# Interface mutations in a minibinder designed against GemA

The starting design was a 65-residue minibinder that laid two helices against the bacterial regulatory protein GemA.

Target sequence: MITPAQIALVHLAKKHLGWNEEMYRAVLYKLGGVESAKDLDQGGFALVMEYATSFGFRSDWTKRTYGKRPGMATPKQVDLIRDLWREWSGADDDAALNKWLDRHYKVAALRFATSEVASKAITGLRSMIQRRKRGKTAAGGP

Starting design: SGFRVTASYLRLFRELAIFQIRILRRQAAAAGGETRRQILEYAAMQKEINYRKYQNLLRKYRRQQ

This is the structural model for those sequences.
Amino acid sequence: MITPAQIALVHLAKKHLGWNEEMYRAVLYKLGGVESAKDLDQGGFALVMEYATSFGFRSDWTKRTYGKRPGMATPKQVDLIRDLWREWSGADDDAALNKWLDRHYKVAALRFATSEVASKAITGLRSMIQRRKRGKTAAGGP
Amino acid sequence: SGFRVTASYLRLFRELAIFQIRILRRQAAAAGGETRRQILEYAAMQKEINYRKYQNLLRKYRRQQ
């Protein structure tokens, strides 16, 4: 049996991914073997959430872009930095991203990046990814 | 990261993908004019997304073998 917080996450995933009732019931039934989120076991919950995550659901969705803030990194810049970091690092690891930002741009965390710093970070990440691809192609990497 | 892709999960993922597109097409058939066109365009985009996600899962499954 899953917790109320876990039930809320399933409902949030439905909302953010735009599943109508018929699709939602199909997800619960096929992955969780249930007709209602409250009846999921931990295994069924994990499968439902993995499915949601594969389509971009994040439990901290609104916190991960920080919204529109004058002079600061825009939601699009924040999303792109996270996507590029995932491509570069292989993981969605905020701690590692923030250490990299601090080292290279003297910003303690992504939340504190100005629009100018975010633009530079994007360019830097693209260059790093490009160099790795050129090295991989030239060296015959995997 | 710790999620292991099984043959069962791949099958269920594909079934859900097909079901989702069927639902969208049924919604489009019930709508008219511009709404129908918008739903069909959305369904086409979702179908492509589903295909790409399935291919990524299949690659992960093959690596785990």

The binder's first helix covered a largely hydrophobic surface including target Met23, Val27, Leu31 and Tyr51, with binder Leu16 at its center. Binder Glu15 and Arg26 formed salt bridges to target Lys30 and Glu22, respectively, while the second helix rested on target Phe55. All structures and binding outcomes described here were predicted, and none was measured. Each design was compared with the template, the best design up to that point.

## Y9F and Q27E

Binder Tyr9 lay against target Leu31 and Leu47, while Gln27, further along the first helix, grazed target Asn20. Mutating them to phenylalanine and glutamate brought a large predicted loss. No reliable pose emerged. The tyrosine hydroxyl may have mattered, but the two effects could not be separated.

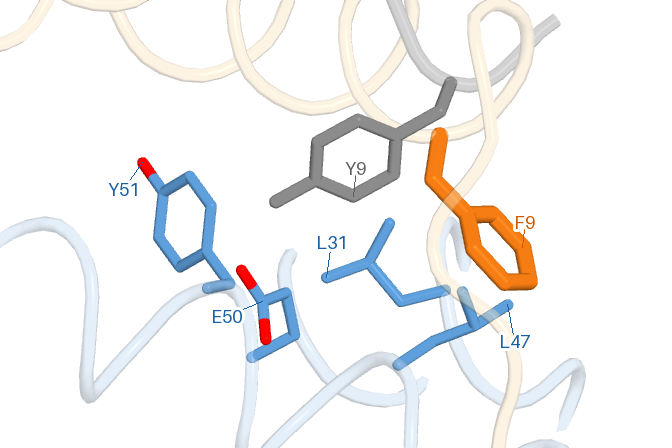
Y9F overlaid on the template's pose, with the old side chain gray, the new one orange, and target Leu31, Leu47, Glu50 and Tyr51 blue. Here and below, any dashes link polar atoms that lie close in one sampled model; a bond that most other predictions lack is treated as absent in the text.

## Y9R

Arginine alone replaced binder Tyr9 beside the same two target leucines. The design came out behind in the prediction and could not be placed with confidence. A charged group probably suited these nonpolar neighbors less well than a ring.

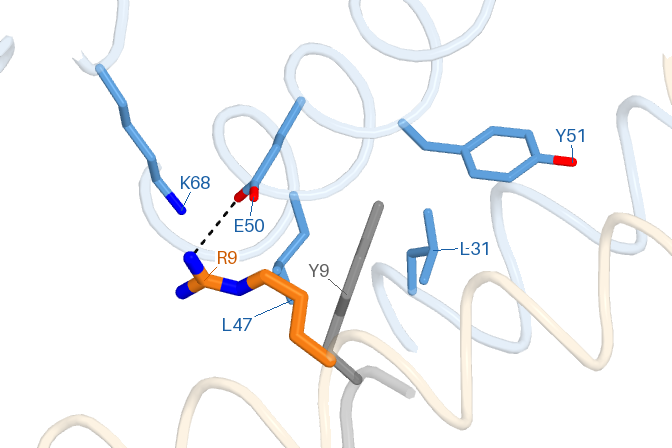
Y9R near target Leu31, Leu47, Glu50 and Tyr51.

## I49V

Ile49, which leaned on target Phe55 from the binder's second helix, was shortened to valine. The calculation strongly disfavored the change. The binding mode became uncertain, possibly because valine lacked the reach to support that helix against the ring.

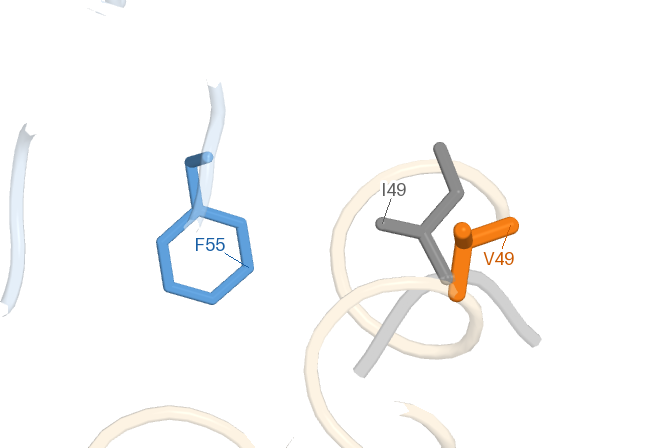
I49V overlaid on the template's pose, beside target Phe55.

## F13Y and I23N

In the first helix, binder Phe13 contacted target Tyr51 and Phe55, and binder Ile23 met target Glu22 and Met23. With tyrosine and asparagine in their places, the modelled interface deteriorated sharply, leaving no dependable pose. Both mutations added polarity at packing positions, so either could have been responsible.

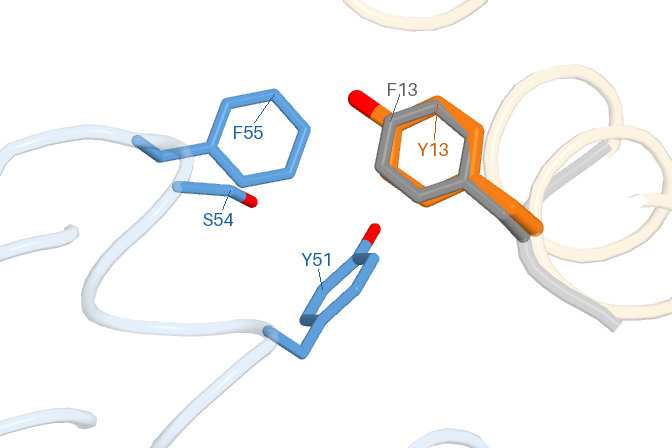
F13Y overlaid on the template's pose, with target Tyr51, Ser54 and Phe55.

## F19E and Q20L

Binder Phe19, which covered target Glu22, Met23 and Ala26, became glutamate, and binder Gln20, next to target Met23, became leucine. This design was expected to be a much weaker binder, and its placement was unresolved. Repulsion from target Glu22 was a plausible cause, although Q20L may have contributed.

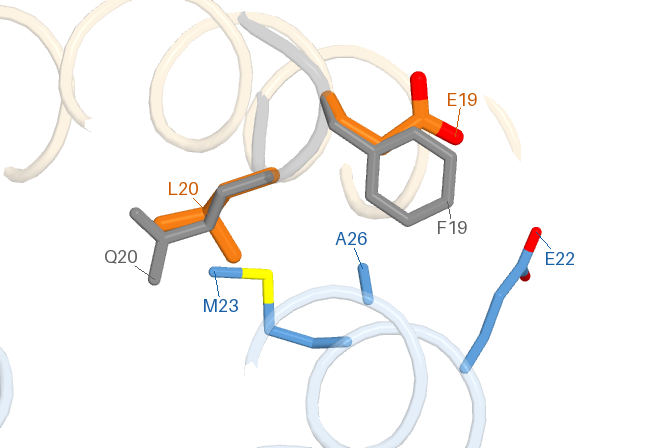
F19E and Q20L overlaid on the template's pose, near target Glu22, Met23 and Ala26.

## K53Y

Lys53, in the binder's second helix, hydrogen-bonded to the backbone of target Ser54 and lay along that residue and Phe55. Tyrosine here fell far behind in the prediction. No trustworthy pose remained, perhaps because a rigid ring could not reproduce the flexible lysine's backbone contact.

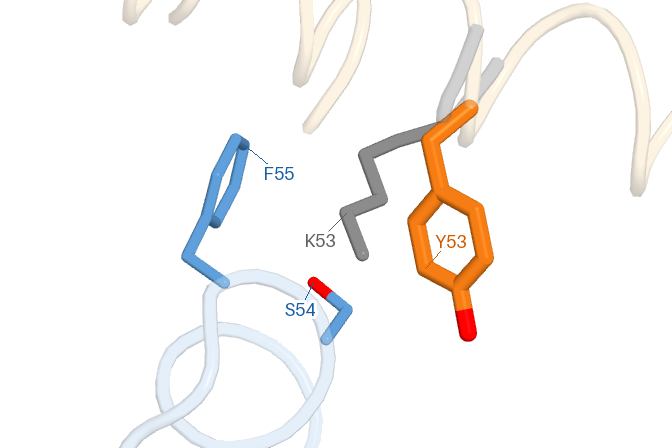
K53Y overlaid on the template's pose, with target Ser54 and Phe55.

## F3K

Lysine replaced Phe3, a binder loop residue that rested on target Leu47 and Glu50. The result was a large predicted loss, with no well-defined complex. Any attraction to the glutamate apparently failed to compensate for the ring's hydrophobic packing.

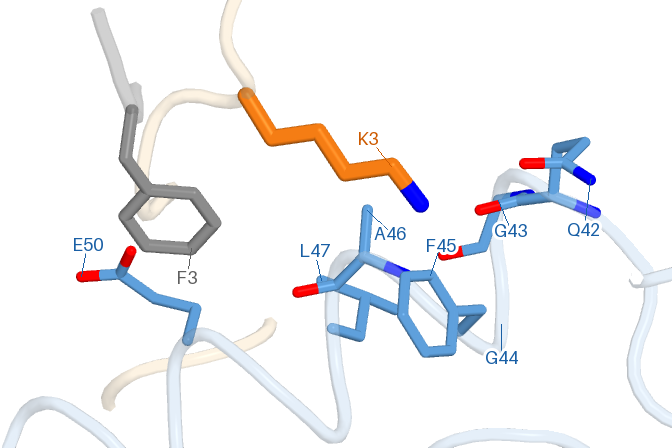
F3K overlaid on the template's pose, near target residues including Leu47 and Glu50.

## F19L and Q46M

Leucine replaced binder Phe19 over target Glu22, Met23 and Ala26, and methionine replaced binder Gln46, which skimmed target Phe55 from the second helix. The modelled interface improved greatly, and both mutations entered the template. Binder Leu19 contacted target Met23, and binder Met46 settled against target Phe55. Methionine probably suited that aromatic surface better than an amide, but neither mutation was tested alone.

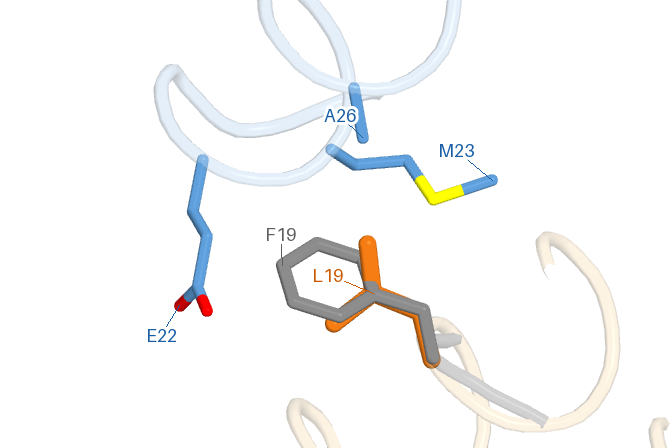
F19L with target Glu22, Met23 and Ala26, the earlier binder overlaid on the new pose.

## Q27E

Binder Gln27, in marginal contact with target Asn20 and Arg111, was now mutated to glutamate by itself. The calculation favored this design, which became the template. Binder Glu27 formed a salt bridge with target Arg111, the likely source of the gain. Binder Tyr42 also gained a hydrogen bond to target Arg69, and binder Met45 reached target Gly71, while binder Asn50 and Lys53 lost packing against target Phe55 and Ser54, respectively. The result cast suspicion on Y9F in the earlier pairing, although the templates differed.

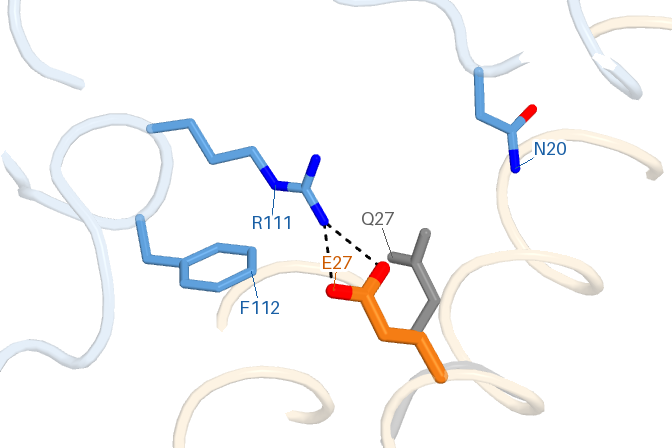
Q27E with target Asn20, Arg111 and Phe112.

## Q38S and M46Q

In the template's second helix, Gln38 hydrogen-bonded to the backbone of target Lys106 and Ala108 and touched Val107, while binder Met46 now lay against target Arg69. Their mutation to serine and glutamine was heavily disfavored by the calculation. Neither new residue held a steady contact, and the pose shifted, separating binder Phe13 from target Phe55. Loosening the second helix seemed to have disturbed the first.

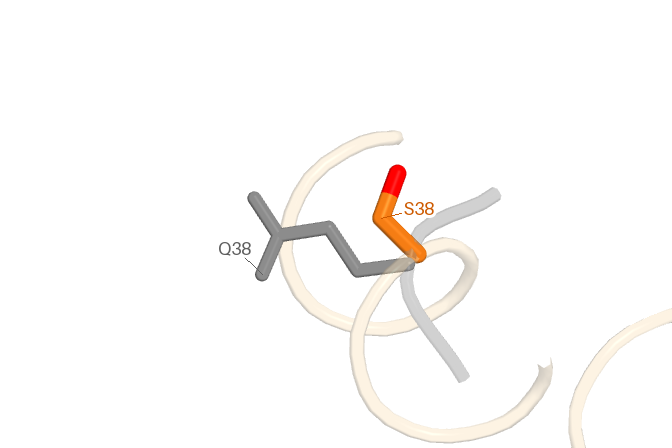
Q38S with the earlier binder overlaid on the new pose and no target residue close enough to draw.

## L12V

Leu12, which met target Lys30 and Leu31 from the binder's first helix, was trimmed to valine. A predicted gain followed, and the mutation was carried forward. Valine kept both contacts. Binder Leu19 gained packing against target Glu22 and Met23, as did binder Ile23 against target Asn20, while binder Met45 left target Gly71. The smaller side chain may have let the helix seat more closely.

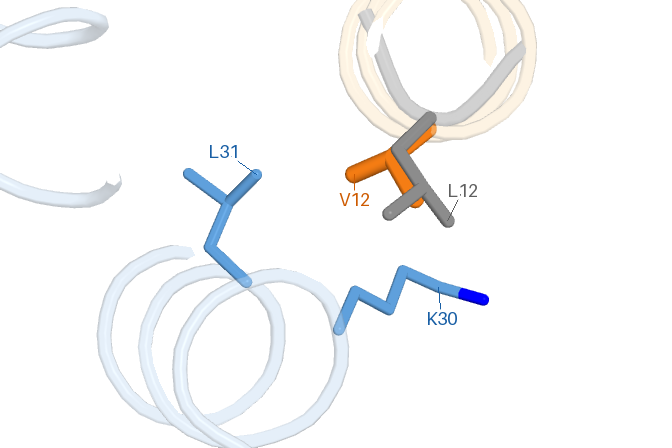
L12V beside target Lys30 and Leu31.

## F3K in the Val12 template

Binder Phe3 still rested on target Leu47 and Glu50 when lysine was tried again. The design came out behind in the prediction. Lysine found no lasting partner, and binder Leu19 lost target Glu22, again suggesting that the ring helped to anchor the binder.

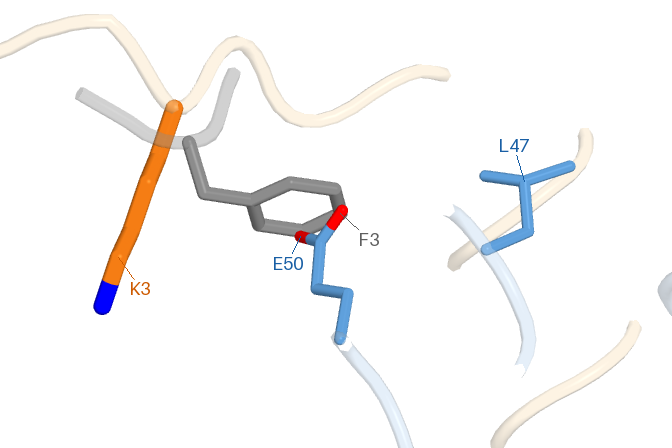
F3K beside target Leu47 and Glu50.

## Q38I

Isoleucine replaced binder Gln38, whose amide bonded to the backbone of target Lys106 and Ala108. Predicted binding was essentially unchanged, and the template was retained. Isoleucine only brushed target Met72, Val107, Phe112 and Thr114, and binder Tyr42, Met45 and Ile49 each lost some packing. The hydrogen bonds thus appeared dispensable, which pointed to M46Q in the earlier double mutant without proving its role.

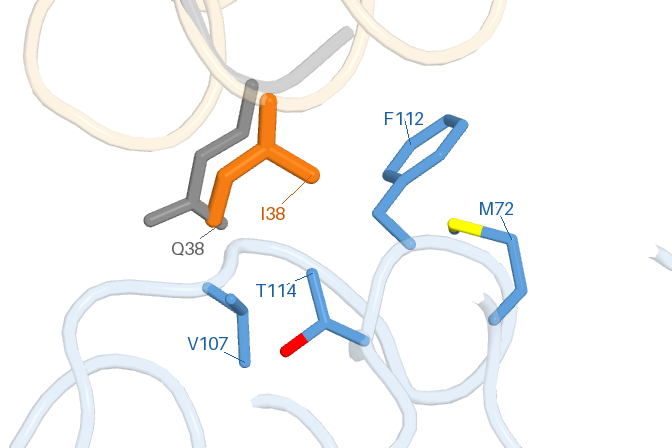
Q38I with target Met72, Val107, Phe112 and Thr114, the earlier binder overlaid on the new pose.

## E15D

Binder Glu15 lay alongside target Lys30 and formed a salt bridge with it. When it was shortened to aspartate, the modelled interface deteriorated severely. Aspartate made no stable contact, and binder Tyr9 and Phe13 slid away from target Leu31 and Phe55, respectively. The charge alone was apparently insufficient without glutamate's reach.

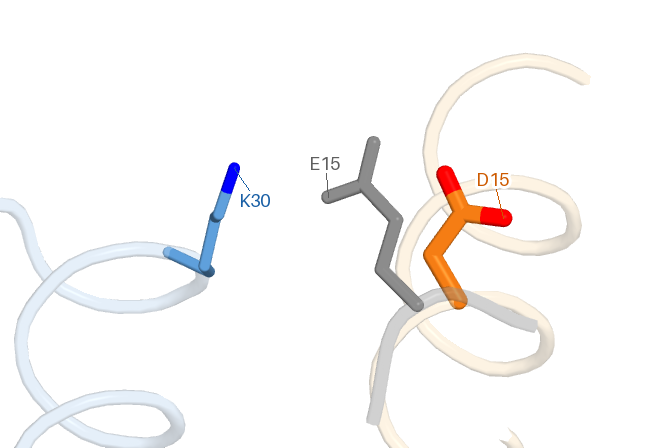
E15D beside target Lys30.

## L19N

Asparagine, similar in size but polar, replaced binder Leu19 against target Glu22 and Met23. Much weaker binding was predicted. The new residue merely grazed target Ala26, and binder Ile23 lost target Asn20. An amide probably gained too little from this surface to offset shedding its water.

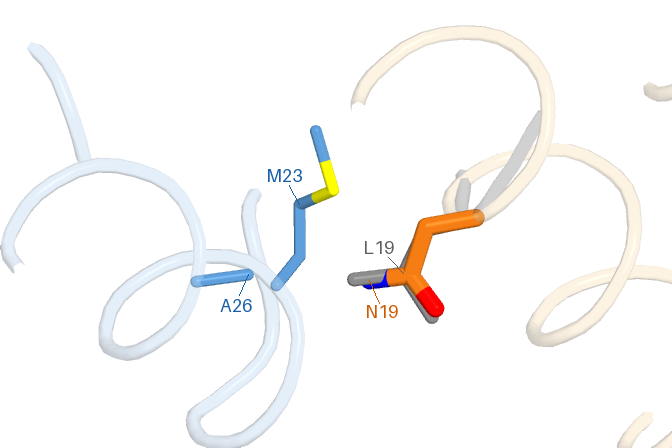
L19N with target Met23 and Ala26, the earlier binder overlaid on the new pose.

## T35Y

Thr35, which touched target Ala108 from the binder's second helix, was enlarged to tyrosine. The design came out level in the prediction and was not adopted. Tyrosine hydrogen-bonded to target Asp102 and spread over target Lys106, Val107 and Ala108, while binder Tyr42 gained packing against target Arg69. These added contacts did not explain the neutral result.

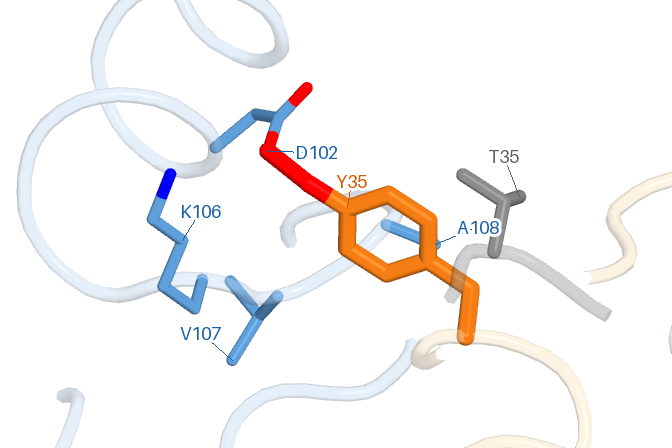
T35Y with target Asp102, Lys106, Val107 and Ala108.

## L19V

Binder Leu19, against target Glu22 and Met23, was next mutated to valine. The calculation showed no clear preference, so leucine stayed. Valine contacted target Ala26 instead, and binder Met45 regained target Gly71. Taken with L19N, this suggested that nonpolar character mattered more here than exact shape.

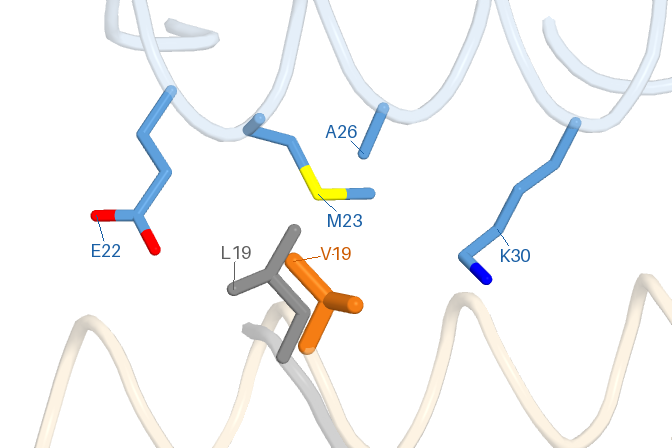
L19V near target Glu22, Met23, Ala26 and Lys30.

## Q20N

Binder Gln20, which lay against target Met23, was shortened to asparagine. There was neither a predicted gain nor a loss, and the template stood. Asparagine scarcely reached the methionine, implying that this contact contributed little.

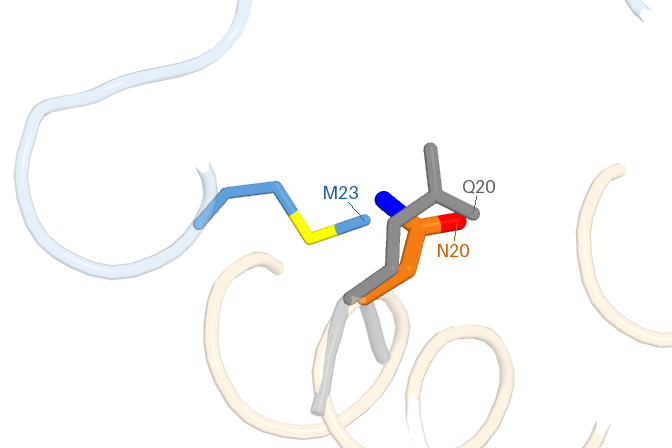
Q20N beside target Met23.

## The final design and what the predictions favored

The best design carried L12V, F19L, Q27E and Q46M. It had a confidently modelled interface and was expected to be a much stronger binder than the starting design.

Final design: SGFRVTASYLRVFRELAILQIRILRREAAAAGGETRRQILEYAAMMKEINYRKYQNLLRKYRRQQ

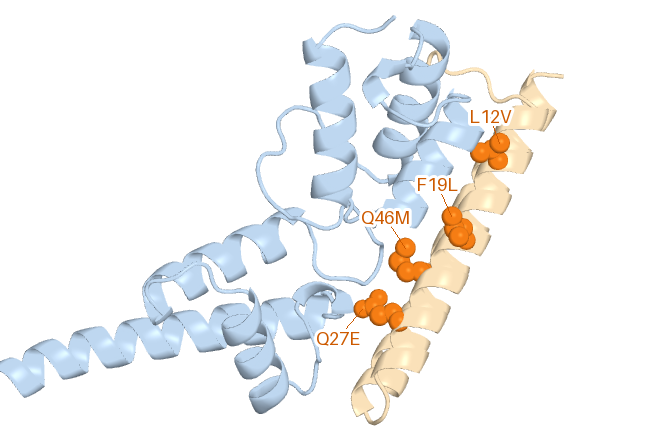
The final complex, with the target pale blue, the binder pale orange and side chains that differ from the start as orange spheres.

The predictions favored a hydrophobic first-helix face centered on binder Leu16, which was never varied. Around it, they supported keeping aromatic Phe3, Tyr9 and Phe13 against target Leu47, Leu31, Tyr51 and Phe55, with a compact valine at binder position 12 and leucine or valine at 19. Complementary charges bordered this face: binder Glu15 and Glu27 paired with target Lys30 and Arg111, and the untested binder Arg26 with target Glu22.

On the second helix, the favored designs placed Met46 and Ile49 against the target loop around Arg69 and kept binder Lys53 bonded to the backbone of target Ser54. Binder positions 20, 35 and 38 each tolerated a substitution without predicted benefit. The calculations argued against positive charges at binder positions 3 and 9, polar residues at 19, tyrosine at 53, and shorter side chains at 15 and 49.